User: The target is the DUF3077 domain-containing protein from Pseudomonas.

Target sequence: MTTLHNCKTLGITSFARCGDGSHTLFLVNSNVPADAALEYAAMLQASVNQALLEAVEGDSVAALLWPALYLGEMAKAVIEDLAEGAKATG

Starting minibinder: MSEEEKFAEIAKNFPGMNPEEKFKALIELLEMLPDSKLKKELLKFLEETSKAFEALGGEFPDLKSSIYDSLAAMAVIAYKDDVKKEKKKKKQ

Modelled complex:
Amino acid sequence: MTTLHNCKTLGITSFARCGDGSHTLFLVNSNVPADAALEYAAMLQASVNQALLEAVEGDSVAALLWPALYLGEMAKAVIEDLAEGAKATG
Amino acid sequence: MSEEEKFAEIAKNFPGMNPEEKFKALIELLEMLPDSKLKKELLKFLEETSKAFEALGGEFPDLKSSIYDSLAAMAVIAYKDDVKKEKKKKKQ
């Protein structure tokens, strides 16, 4: 059983690799309430899924694959950051 | 059953699957893609996301399912793109 009372982002999960892959550009902001961060992640994924569904039904678009993955990386980073917090409070 | 028919069957049934079924189906769909940087990144993304959700104790099944749905859609798009490229090669 898990509770999110007092759960907030730790701000330790970075993403958006650049250069030779040894650097990342973005970091999950610390101290964001978990419910707010998860709500944003869910909203982001719903938007990504709508765009992808339209692409699947159309005649293309492989061009959407990398943008969709980059946007999905944002939601993944939120989940990973909260998961690290859950381990710490476990 | 041909690999193309297998891919289409899994993709057709995907929306009705529970998250555990979706994970297993995604492994199958992604493994059928041609080797590429994209394929490697999608498999890595799936594995890392699954581990993160396990650490959260299974609390967010709707978000987990939504993420898996996006990965399946990306696999379909990539698969269709590969088929389209193969048709162009045969015309040349």

Reply: All structures and effects here are computed predictions, and none has been confirmed by experiment.

User: What do A55→V and D81→M do to the binder?

Reply: The predicted effect is strongly negative. Binder A55, in helix 3, only grazes target A83, A86 and K87, while D81, in helix 4, rests on target A62. With the larger hydrophobic side chains, no reliable binding arrangement emerges, and neither mutation can be singled out. The starting design stays the baseline.

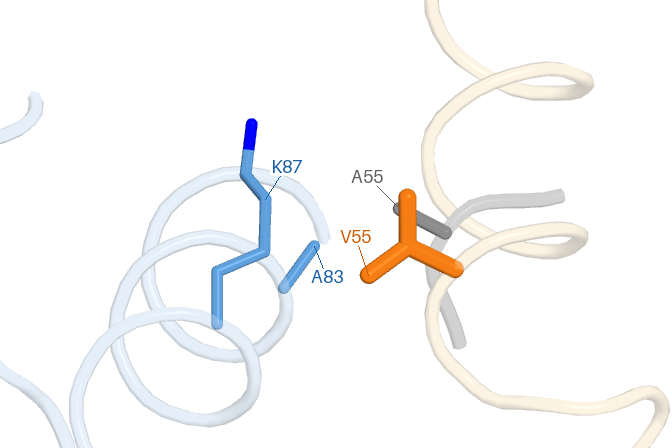
A55→V beside target A83 and K87, with the old side chain gray, the new one orange and target residues blue. Dashes in these pictures mark polar contacts in a single prediction; a bond that most other predictions lack is treated as absent in the text.

User: What about F45→L?

Reply: The modelled interface deteriorates. Binder F45, in helix 3, lies across target L69, G72, E73 and K76. Leucine reaches the same residues, though binder M74 loses touch with target L69. A flat ring may cover this patch, where glycine leaves the backbone exposed, better than a branched chain. F45 stays.

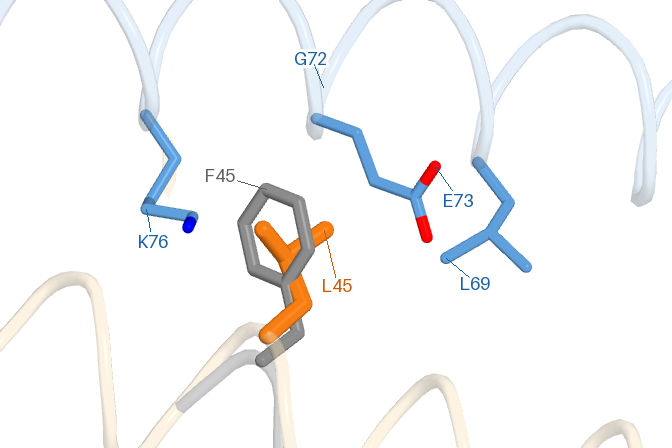
F45→L with target L69, G72, E73 and K76.

User: And F45→S together with S66→A?

Reply: The effect is predicted to be sharply negative. The pair removes both the ring at binder position 45 and the hydroxyl of S66, a helix 4 residue that hydrogen-bonds to target N49. The binder cannot be placed with confidence, and either loss could be responsible. Both mutations are dropped.

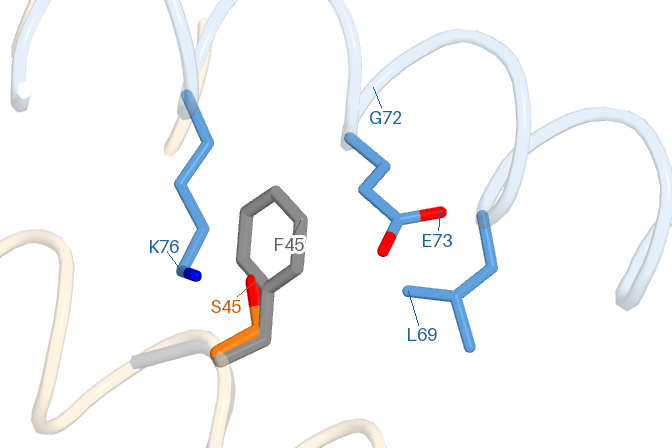
F45→S, laid onto the earlier design's pose, with target L69, G72, E73 and K76.

User: The next step is T49→D with S70→V.

Reply: Here the modelled interface deteriorates severely. Binder T49, in helix 3, just brushes target K76, whereas S70, in helix 4, hydrogen-bonds to target Q45 and N49. Valine has no hydroxyl, which could matter among these polar neighbours, but the variant has no dependable pose and the mutations are not separated. The baseline holds.

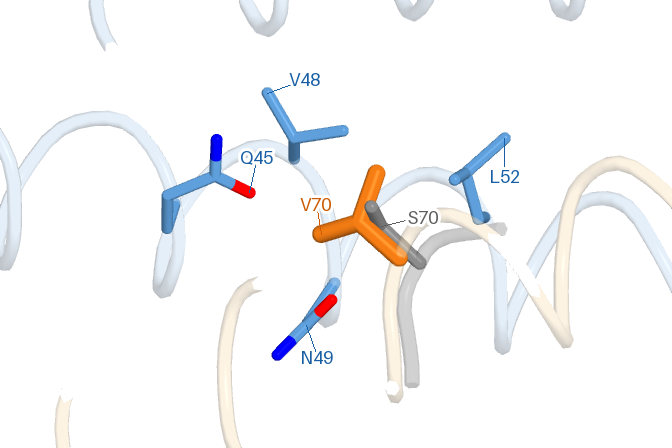
S70→V with target Q45, V48, N49 and L52.

User: How do F45→Y and E59→Y fare?

Reply: Their predicted effect is negative. Binder Y45 adds a hydrogen bond to the backbone of target G72 but leaves target E73. In the binder's loop, position 59 shifts from target T2 to M1. Binder S70 also loses its backbone hydrogen bond with target N49, and binder M74 its contact with target A68. The new bond may not repay these losses, and neither tyrosine is kept.

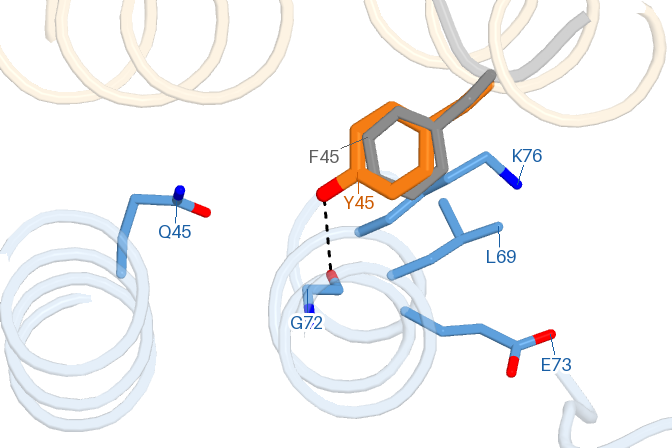
F45→Y with target Q45, L69, G72, E73 and K76.

User: What happens with E48→Y and L63→Y?

Reply: The modelled interface deteriorates badly. Binder E48, in helix 3, forms a salt bridge with target K76, although it also sits near the like-charged target E80. Binder L63, in helix 4, nestles among target A41, A42, Q45 and I79. No credible complex is predicted, perhaps because the salt bridge goes or because tyrosine crowds the leucine's site. The baseline is unchanged.

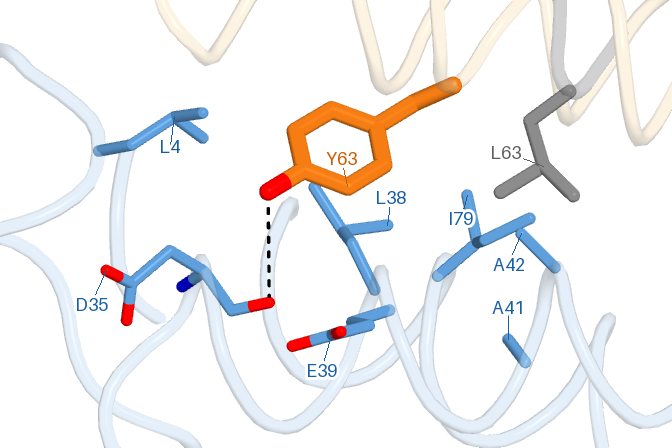
L63→Y with target L4, D35, L38, E39, A41, A42 and I79.

User: And E41→M with M74→L?

Reply: A large negative effect is predicted. Binder E41, in helix 3, leans on target W66, and M74, in helix 4, fills a hydrophobic patch of target L52, L65, A68 and L69. Leucine is shorter and less flexible than methionine and may fit poorly, but without a trustworthy pose the cause stays open. Neither carries forward.

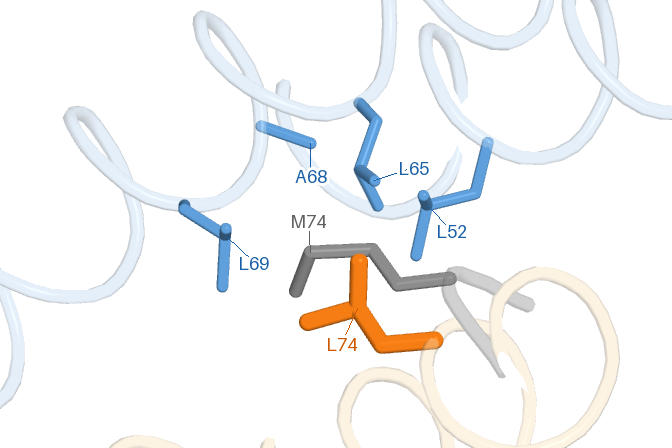
M74→L with target L52, L65, A68 and L69.

User: What does A78→I do alone?

Reply: It makes the modelled interface deteriorate markedly. Binder A78, in helix 4, lightly touches target L65, and isoleucine finds no consistent partner. Binder D81 leaves target A62, while binder E59 gains a hydrogen bond to target T3. The extra bulk may disturb how the helix sits, though these contacts hardly explain so large a drop. Alanine stays.

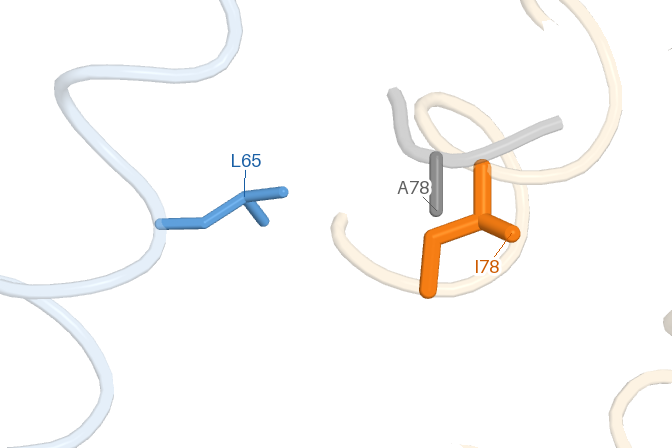
A78→I with target L65.

User: What about L38→F in the binder?

Reply: The modelled interface improves. Binder L38, in helix 3, contacts target L65 and W66. Phenylalanine keeps both and extends to target L69, and binder L56 picks up target L4. The larger ring probably buries more of this hydrophobic surface. The F38 design becomes the baseline.

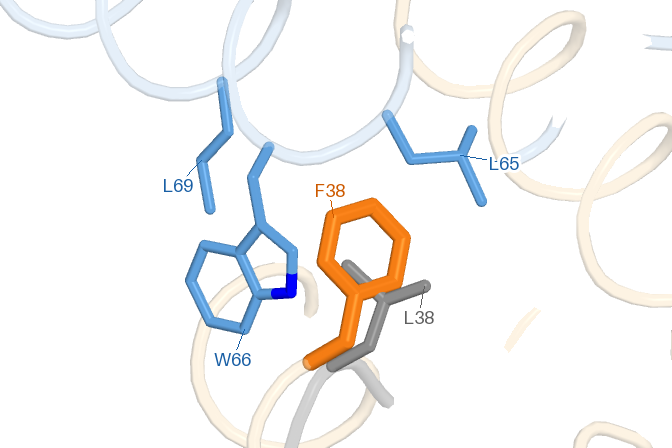
L38→F with target L65, W66 and L69.

User: From there, what does E41→I do?

Reply: Its predicted effect is heavily negative. Isoleucine keeps the glutamate's contact with target W66 and adds target L69, but binder K37 comes off that tryptophan. The contacts do not account for the size of the decline. Possibly this position needs a charged or unbranched side chain. E41 is retained.

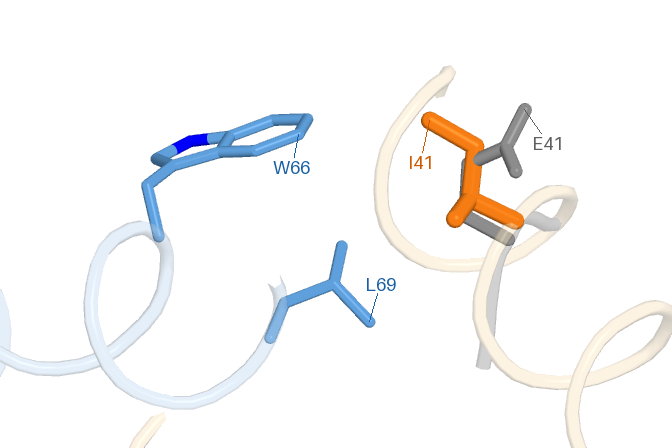
E41→I with target W66 and L69.

User: And F38→Y combined with A78→H?

Reply: The predicted effect is negative. Binder Y38 still covers target L65, W66 and L69 and adds a hydrogen bond to the L65 backbone. Binder H78 presses on L65, which alanine only skimmed. Burying polar groups against a leucine may cost more than it returns, but that is an inference about the pair. The baseline keeps F38 and A78.

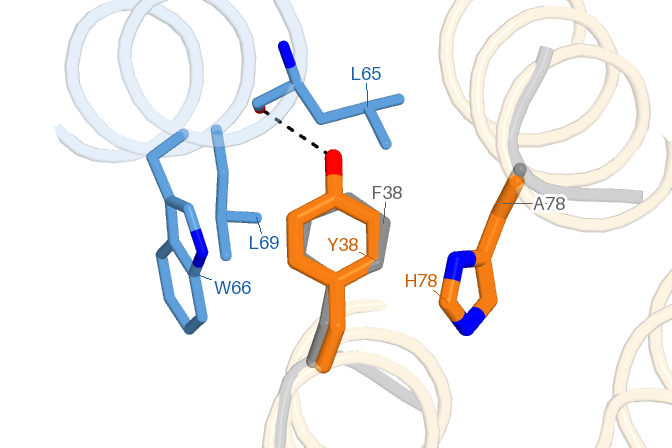
F38→Y and A78→H with target L65, W66 and L69.

User: What comes of F45→H with S66→M?

Reply: Together they have a positive predicted effect. Binder H45 keeps a flat ring on target L69, G72 and K76, while losing E73. Binder M66 trades serine's hydrogen bonds with target N49 for packing against target Q45 and A46, and binder S70 loses its bond with N49 too. The added nonpolar contact may outweigh those bonds, though the gain cannot be assigned to either mutation. Both enter the baseline.

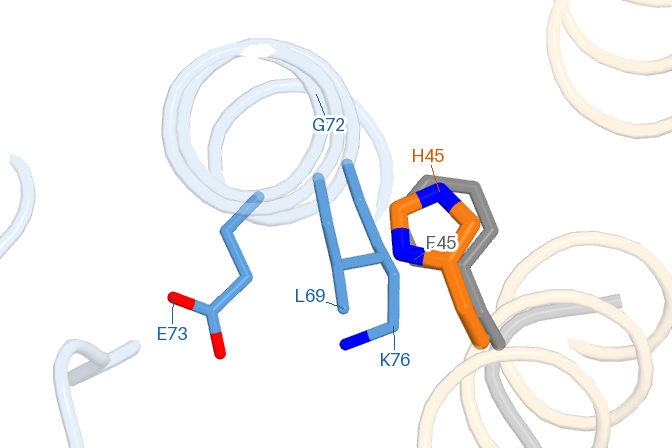
F45→H with target L69, G72, E73 and K76.

User: How about L56→M?

Reply: The modelled interface is essentially unchanged. In this baseline, binder L56, in helix 3, rests on target A83. Methionine does the same and also reaches target L4, with no evident benefit. The site seems to accept either hydrophobic chain, and leucine stays.

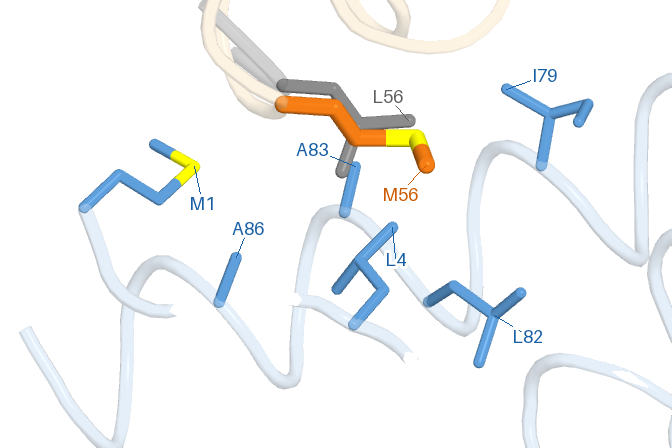
L56→M with target M1, L4, I79, L82, A83 and A86.

User: And F38→A with M66→S?

Reply: The modelled interface deteriorates drastically. Binder F38 had covered target L65, W66 and L69, and binder M66 target Q45 and A46. With both shortened, no convincing pose remains. Earlier baselines managed with serine at 66, which casts suspicion on the missing ring, but this step does not isolate it. Both are discarded.

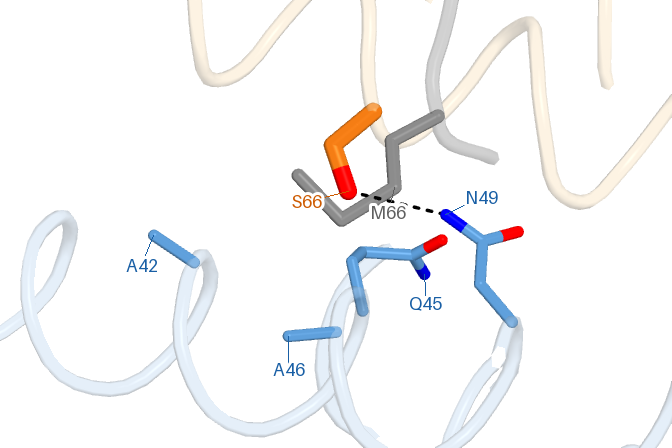
M66→S with target A42, Q45, A46 and N49.

User: What does M74→I do?

Reply: The prediction is a large negative effect. Isoleucine holds on to target L52, L65 and A68 but falls short of L69. Binder L42 takes up contact with that leucine, and binder K37 loses target W66. Since both side chains are hydrophobic, methionine's length and flexibility probably matter, which would also fit the earlier result for the pair containing M74→L. M74 remains.

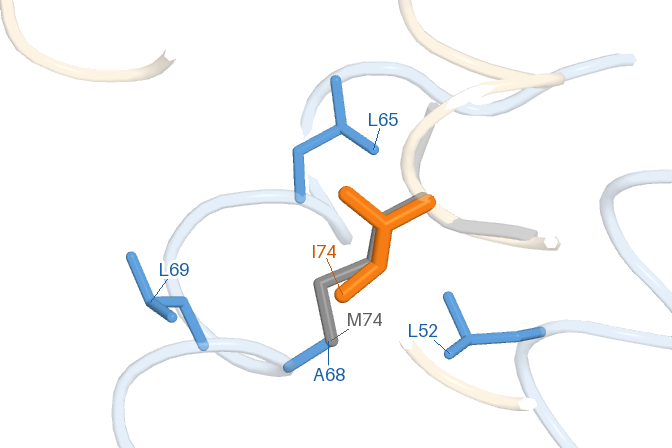
M74→I with target L52, L65, A68 and L69.

User: What about F60→Y and D81→N?

Reply: The predicted effect is about neutral. In the binder's loop, tyrosine lies against target L4 and L38 just as phenylalanine does. Binder N81 has only a faint version of the aspartate's contact with target A62. These conservative swaps appear tolerated as a pair, and the baseline stays as it is.

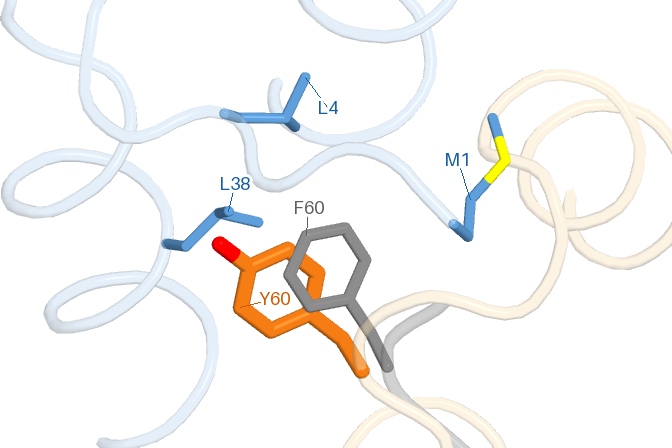
F60→Y with target M1, L4 and L38.

User: And T49→D with I67→R?

Reply: With this pair the modelled interface improves. Binder I67, in helix 4, touches only target Q45. Arginine keeps that contact, extends along target I79, and hydrogen-bonds to Q45 and the backbone of target G72. Binder D49, like the threonine, hardly meets target K76.

Nearby, binder H45 moves from target G72 to E73 and binder L56 gains target L82, while binder A52 and M66 lose target I79 and Q45, respectively. Arginine's long chain and polar tip seem well suited to this mixed surface, but the aspartate could contribute too. Both join the baseline.

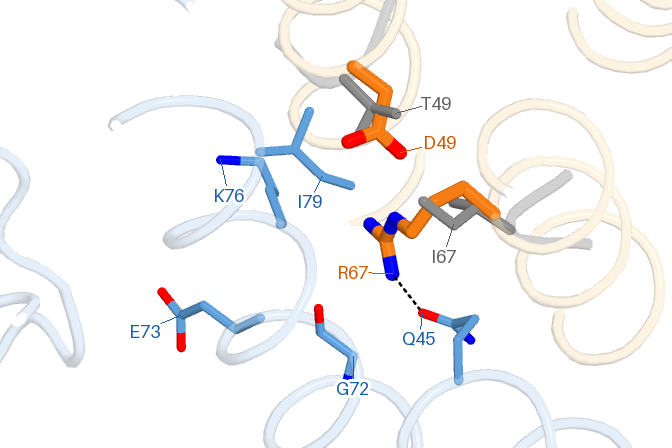
I67→R and T49→D with target Q45, G72, E73, K76 and I79.

User: What do H45→G and E59→L do?

Reply: Their predicted effect is very negative. Binder H45 spans target L69, E73 and K76, whereas glycine scarcely reaches K76. Binder position 59 slides from target T3 to T2, and binder L63 gains target Q45. Glycine strips away the ring and tends to destabilize helices, a plausible cause, although the loop mutation is not ruled out. Neither is adopted.

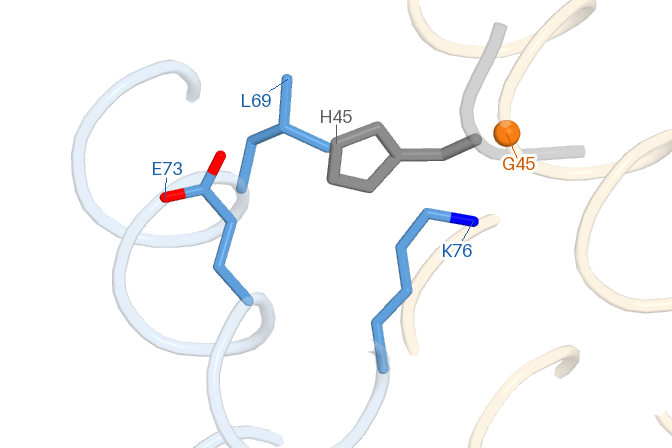
H45→G with target L69, E73 and K76.

User: Which design is best overall?

Reply: The one carrying L38→F, F45→H, T49→D, S66→M and I67→R. Its modelled interface is far better than the starting design's and is predicted with confidence.

Final sequence: MSEEEKFAEIAKNFPGMNPEEKFKALIELLEMLPDSKFKKELLKHLEEDSKAFEALGGEFPDLKSMRYDSLAAMAVIAYKDDVKKEKKKKKQ

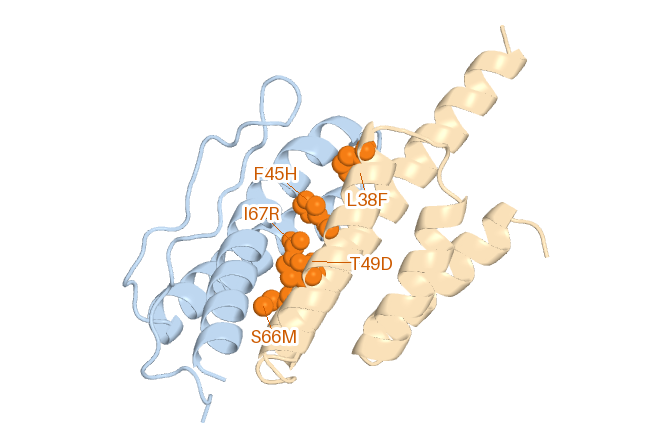
The final complex, with the target pale blue, the binder pale orange and the side chains that differ from the start as orange spheres.

User: What does this target want from a binder?

Reply: The predictions favor a binder whose helices 3 and 4 cover the hydrophobic surface around target L52, L65, W66 and L69. The clearest preferences, from single mutations, are phenylalanine at binder 38, long and flexible methionine at 74, glutamate at 41 and small alanine at 78. In the final model, binder E41 lies on target W66 and L69 and forms a salt bridge with target R17. At binder 45, facing target L69, E73 and K76, phenylalanine does better than leucine, and the best design keeps a ring as histidine.

Around target Q45, the favored design combines packing with hydrogen bonds. Binder M66 lies on target A42 and A46, R67 bonds to target Q45 and the G72 backbone, and S70 bonds to Q45. Binder L63 against target A42 and I79, and the salt bridge from binder E48 to target K76, also persist. The evidence for these positions comes only from paired mutations. Binder 56 appears more forgiving, as do 60 and 81 for conservative swaps.

The predictions argue against isoleucine at binder 41, 74 or 78 and, less directly, against very small residues at 38 or 45. They also caution against trusting an added contact alone, since both variants with a new tyrosine hydrogen bond to the target's backbone fare worse than their baselines.